Reading a nanobody interface on a TRM11 family methyltransferase

The target was a TRM11 family SAM-dependent methyltransferase from Vulcanisaeta, possibly a single domain of the protein.

Target sequence: MDSIATDPPYNRLSISDIDLDTFYRKLAEEAYRVLRSRGYIAFSHPTYVDSLDWFLNVGFELVANGLQYVHGSLTRIIYVFRKP

The binder was a nanobody of 125 residues, numbered here sequentially along the chain and not by an antibody scheme.

Starting design: EVQLVESGGGLVQPGGSLRLSCAASGFDIRLYLMAWFRQAPGKEREGVSGIRPVLGITYYADSVKGRFTISSDNAKNTVYLQMNSLRPEDTAVYYCARIKRGSRSWSSPSNVDYWGKGTLVTVSS

Predicted starting complex, target first:
Amino acid sequence: MDSIATDPPYNRLSISDIDLDTFYRKLAEEAYRVLRSRGYIAFSHPTYVDSLDWFLNVGFELVANGLQYVHGSLTRIIYVFRKP
Amino acid sequence: EVQLVESGGGLVQPGGSLRLSCAASGFDIRLYLMAWFRQAPGKEREGVSGIRPVLGITYYADSVKGRFTISSDNAKNTVYLQMNSLRPEDTAVYYCARIKRGSRSWSSPSNVDYWGKGTLVTVSS
Repeated sequence: MDSIATDPPYNRLSISDIDLDTFYRKLAEEAYRVLRSRGYIAFSHPTYVDSLDWFLNVGFELVANGLQYVHGSLTRIIYVFRKP
Repeated sequence: EVQLVESGGGLVQPGGSLRLSCAASGFDIRLYLMAWFRQAPGKEREGVSGIRPVLGITYYADSVKGRFTISSDNAKNTVYLQMNSLRPEDTAVYYCARIKRGSRSWSSPSNVDYWGKGTLVTVSS
């Protein structure tokens, strides 16, 4: 798989009602499994979620990141990771 | 090589302010959880404040909330601690720390993989 771009629909407010660590750990594991070498995944989530270590731990490299101010108190992190 | 260099410590009167800096080299602070710890004479090293620089998310010990502000300048690879309304009990050697990748605990010394040399803050009338 050459690339994955996702904006999880789980950006519903109740993502905190789900085990966030388990969700993003599984996303990192499955993305790493299905992407080919030099494949990319790009996604975003609110900054109160911390997914970075799950992606780095499975072997991704951080290629780019950015903050997106949506409105009011909501800020999102945008990540681009590469499978080396 | 990984290096953490603290600066900005000194002698200050109660109610005063100091700003500590931690210049990091040999790694990208965005990829880590970074923290300030302190150790007062005769006491154990304790967590003061932490930051996830890529997210801009910050953490504070209850004893410093509202008085201390941690921040980062990711372009300069530097972490800061603004200390306001200083009290005599804030007197300590302050250490910059990099937390082991994968740890969610910003405040446990056992999760630190690199320490700075420390900078002394003395709050005394």

The site on the target combined helical residues (D21, L52, D53, W54, L56, N57), strand residues (L62, N65, L67, I77, Y79) and loop residues (T47, V49, D50), placing acidic side chains beside hydrophobic ones. All structures and binding effects below were computed, so each is a prediction and none a measurement. Each mutant was built on the template, meaning the best design up to that point, and compared with it.

Replacing I with S at position 57, in CDR2, was predicted to be helpful. The isoleucine had rested against target T47, whereas the serine only grazed it. That packing was evidently dispensable, and a small polar group may have suited this edge of the site better. The mutant became the template.

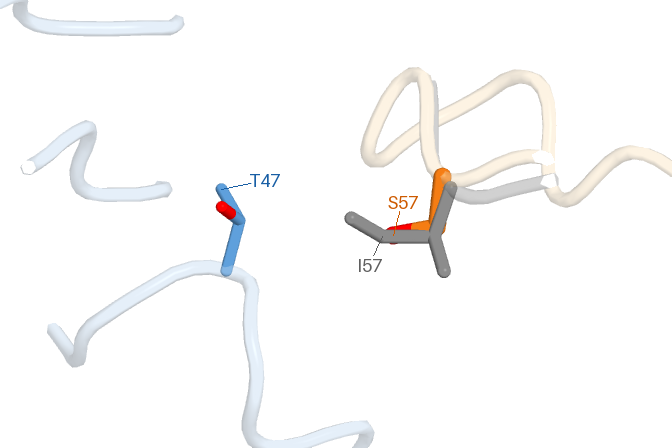
I to S at position 57 near target T47, with the old side chain in gray, the new one in orange and the target in blue. Throughout, dashed lines are the polar contacts of just the one model drawn; only those that persist from model to model count as bonds in the text.

A mutant combining G to A at position 102 with R to Y at position 104, both in CDR3, ranked far lower. The backbone of G102 had hydrogen-bonded to target D53, while R104 had formed a salt bridge with target D21 and a hydrogen bond to the backbone of target D50. The mutant could not be placed on the target with confidence. Losing the charge or crowding the glycine position could each explain this, and the template was kept.

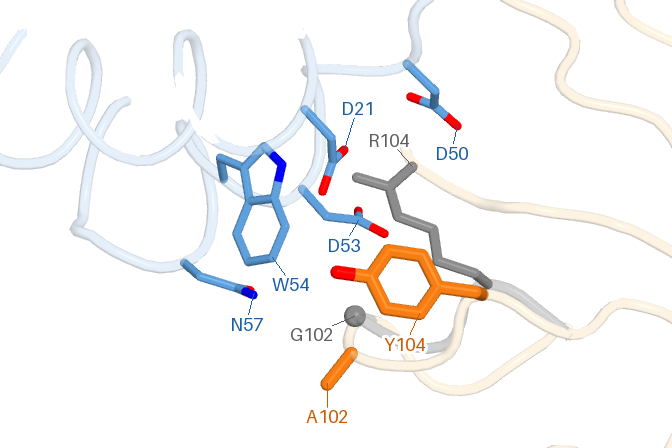
R to Y at position 104 and G to A at position 102, laid onto the earlier pose beside target D21, D50, D53, W54 and N57.

The predicted effect of I to F at position 99, in CDR3, was negative. Neither side chain made lasting contact with the target. Elsewhere, binder V54 gained packing against target L52 and binder R104 a salt bridge with target D50, so the contacts did not explain the decline. Isoleucine was retained.

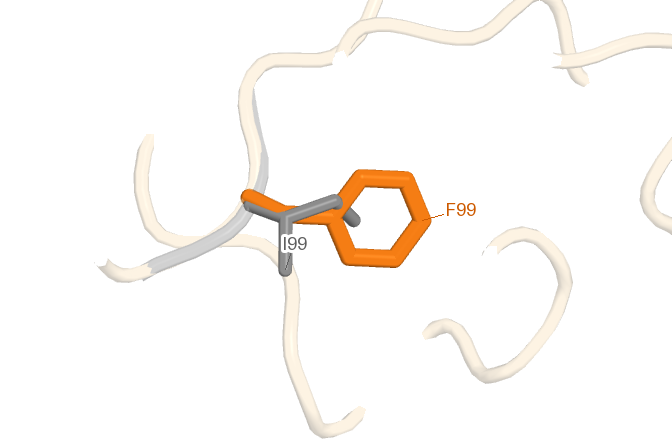
I to F at position 99, with no target residue close enough to draw.

S to N at position 103, also in CDR3, was predicted to be harmless, with about the same rank as the template. Both small polar residues merely brushed target D53, which suggested that little depended on this side chain. The serine stayed.

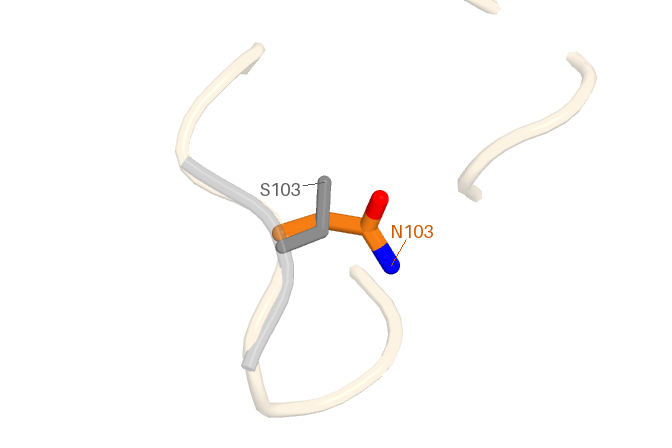
S to N at position 103, with no target residue near enough to show.

Together, M to I at position 34 and I to R at position 99 outperformed the template in silico. Position 34, in CDR1, had no persistent target contact before or after, but the new R99 formed a salt bridge with target D50. Binder V54 also picked up packing against target L52, while binder R30 lost its hydrogen bond to target N65. Pairing a positive charge with the aspartate was a plausible source of the gain, although this mutant could not separate the two replacements. Both entered the template.

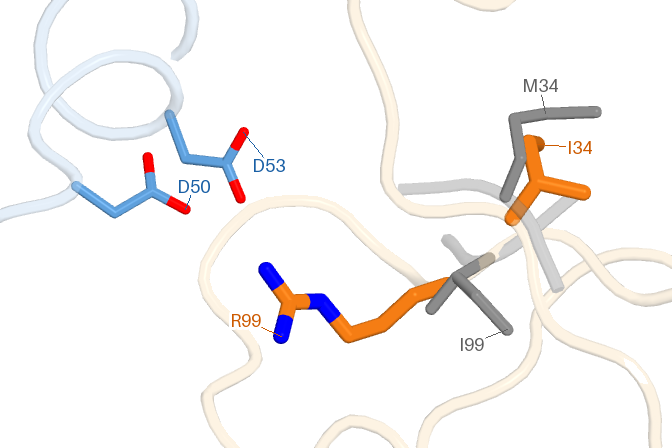
I to R at position 99 and M to I at position 34, with target D50 and D53.

With R to T at position 99 and R to N at position 101, the nanobody was predicted to bind far more weakly. R99 had paired with target D50, and R101, its CDR3 neighbor, had paired with target D53 while lying against that residue, L56 and N57. In the mutant, T99 held no stable contact, N101 scarcely reached target L56, and the binder adopted a different pose. Removing both charges probably loosened the loop's hold on the acidic patch, though each one's share was unknown. The template kept both arginines.

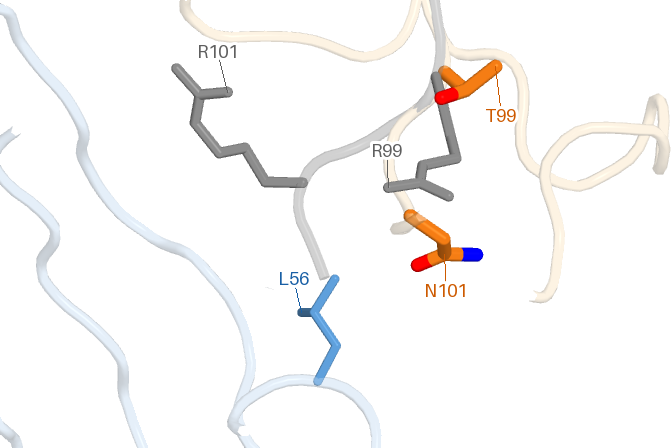
R to N at position 101 and R to T at position 99 near target L56, with the old binder laid onto the new pose.

The mutant with R to N at position 30, in CDR1, ranked higher. In the template, the arginine only skimmed target L52 and N65, and the asparagine made similarly faint contact with those residues and target L62. The contacts offered no clear reason for the gain, though a long charged side chain with no acidic partner may have been a burden. N30 was carried forward.

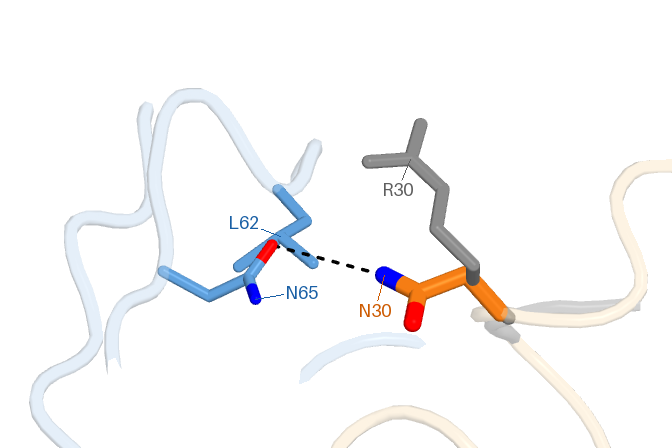
R to N at position 30, beside target L62 and N65.

R to F at position 101 underperformed in silico. The phenylalanine still lay against target D53 and L56, but it gave up the arginine's salt bridge to D53 and its packing with target N57. A ring apparently supplied some of the surface contact without making up for the charge, and the mutant was set aside.

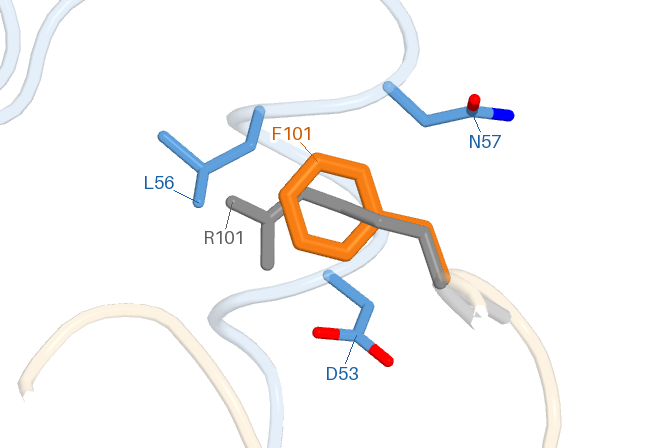
R to F at position 101, with target D53, L56 and N57.

Changing R to N at position 52, in CDR2, had a strongly negative predicted effect. The arginine had formed salt bridges with target D50 and D53 and packed against target L52. With the short, neutral asparagine, no reliable binding arrangement emerged. This suggested that R52 anchored the interface, and it remained in the template.

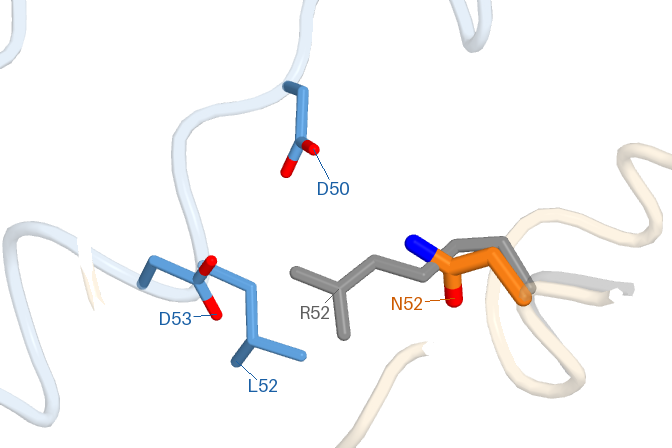
R to N at position 52, with target D50, L52 and D53.

R to Y at position 101 was predicted to bind more weakly and was not adopted. Like phenylalanine, tyrosine kept the packing on target D53 and L56 but lacked the salt bridge and the packing on target N57. Its hydroxyl did not restore either, which strengthened the case for a long, positively charged side chain here.

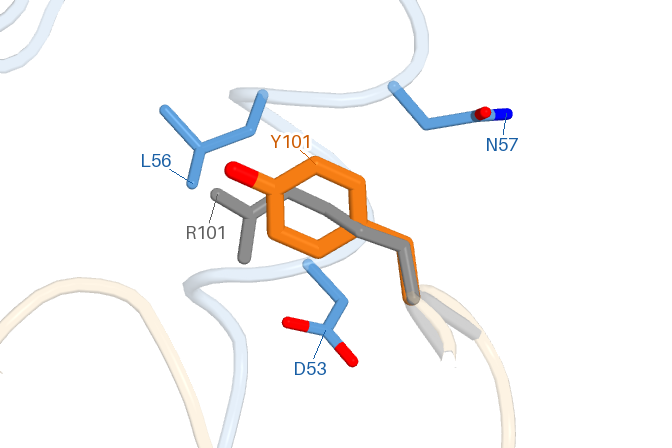
R to Y at position 101, next to target D53, L56 and N57.

The mutant carrying R to Q at position 52 ranked far below the template. Glutamine hydrogen-bonded to target D50, but the salt bridges to target D50 and D53 and the packing on target L52 disappeared. Taken with the asparagine result, this implied that a neutral amide could not stand in for arginine's charge and reach. R52 was kept.

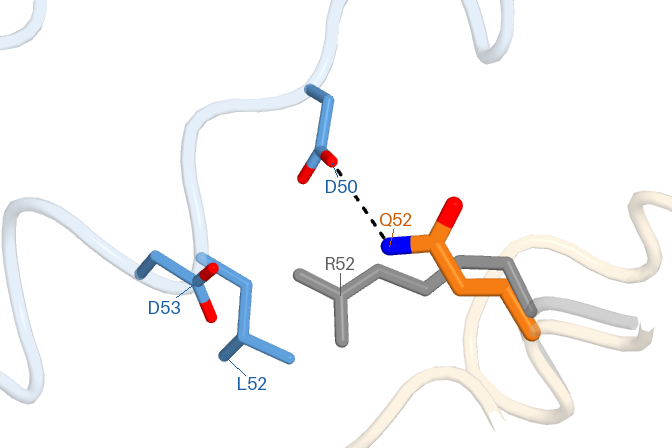
R to Q at position 52, beside target D50, L52 and D53.

L to G at position 55, in CDR2, was predicted to be very harmful. The leucine had nestled against target T47, D50 and I77, whereas glycine came only into marginal contact with target T47, L67 and I77. Binder V54 traded its packing on target L52 for I77, and binder R99 gained a salt bridge with target D53. These adjustments apparently could not offset the missing hydrophobic bulk, so the leucine stayed.

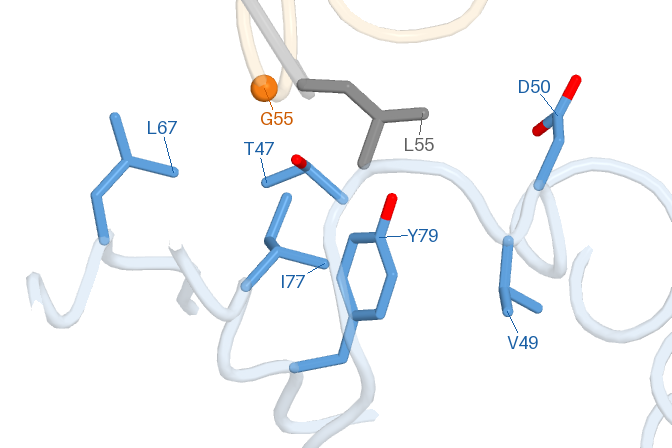
L to G at position 55, among target T47, V49, D50, L67, I77 and Y79.

V to I at position 54, in CDR2, left the ranking essentially unchanged. Isoleucine packed against target L52, N65 and Y79 just as valine had, although binder L31 lost its packing on target L62. The spot seemed to accept a slightly larger aliphatic group without rewarding it, and the template kept valine.

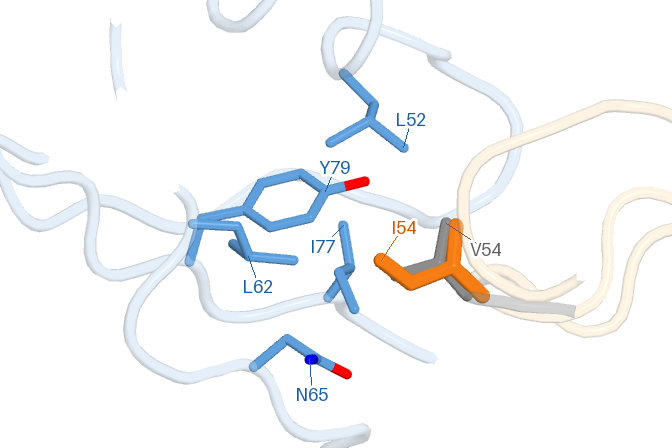
V to I at position 54, among target L52, L62, N65, I77 and Y79.

For R to Y at position 99, the predicted effect was negative. The salt bridge to target D50 vanished, and the tyrosine found no consistent contact in its place. Because I34 was present in both designs, this comparison supported a contribution from R99 itself, which was retained.

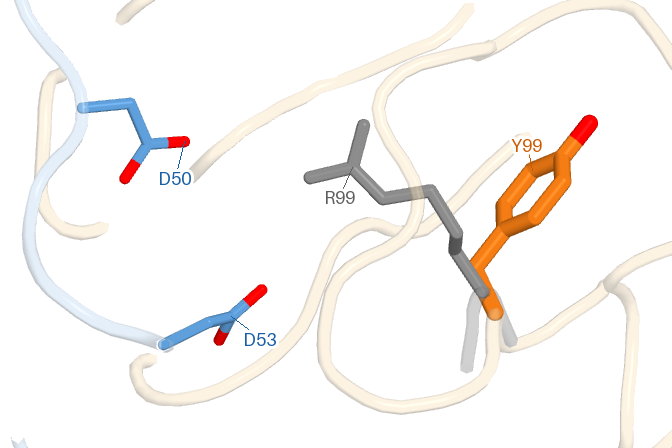
R to Y at position 99, with target D50 and D53.

Pairing L to I at position 55 with G to P at position 102 gave a mutant that underperformed badly in silico. I55 kept the packing on target T47 and I77 but not on D50. P102 leaned on target W54 and lost the glycine's backbone hydrogen bond to target D53, a residue now bonded by the backbone of binder S103. Binder R99 and R101 also lost their salt bridges to target D50 and D53, respectively. Proline restricts the backbone and has no amide hydrogen to donate, so it may have reshaped CDR3, but the isoleucine could also have contributed. Neither replacement was kept.

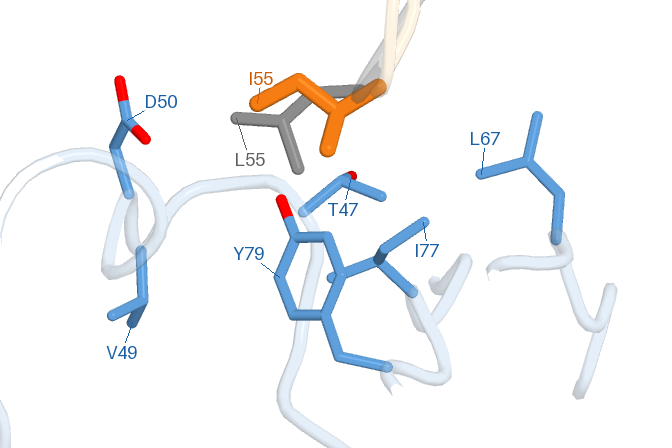
L to I at position 55, among target T47, V49, D50, L67, I77 and Y79.

V to K at position 54 was predicted to bind much more weakly. The valine had fitted against target L52, N65 and Y79, and with lysine the complex could not be modeled with confidence. Since isoleucine had been tolerated, the likely problem was a long, charged side chain in a largely hydrophobic spot. The valine remained.

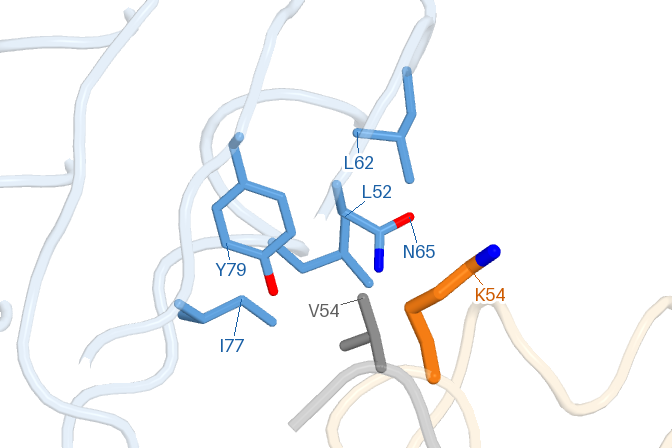
V to K at position 54, among target L52, L62, N65, I77 and Y79.

The best design overall carried R to N at position 30, M to I at position 34, I to S at position 57 and I to R at position 99. It ranked far higher than the starting design, and its interface was predicted with confidence.

Final design: EVQLVESGGGLVQPGGSLRLSCAASGFDINLYLIAWFRQAPGKEREGVSGIRPVLGSTYYADSVKGRFTISSDNAKNTVYLQMNSLRPEDTAVYYCARRKRGSRSWSSPSNVDYWGKGTLVTVSS

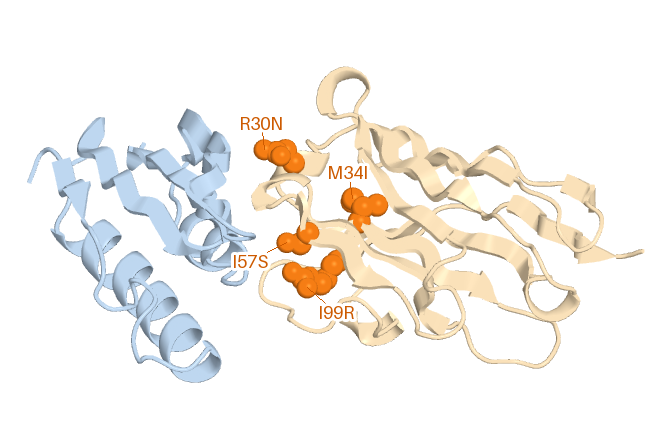
The whole final complex, with the target in pale blue, the binder in pale orange and the side chains that differ from the start as orange spheres.

On this target, the predictions favored arginines facing the aspartates: binder R52 with target D50 and D53, R99 with D50, and R101 with D53. Binder R104 paired with target D21 and packed on W54, and the backbone of binder G102 bonded to target D53, though these two positions were only changed alongside others. Next to this charged network, the models favored aliphatic packing, with leucine at binder position 55 against target T47, D50 and I77, and valine or isoleucine at position 54 against target L52, N65 and Y79. Binder L31 covered target L56 and L62 but was never varied. Smaller polar residues were preferred at the peripheral binder positions 30 and 57. The predictions argued against neutral amides at 52, aromatic rings at 99 or 101, glycine at 55 and lysine at 54, where positive charge met a mostly nonpolar surface with no acidic partner.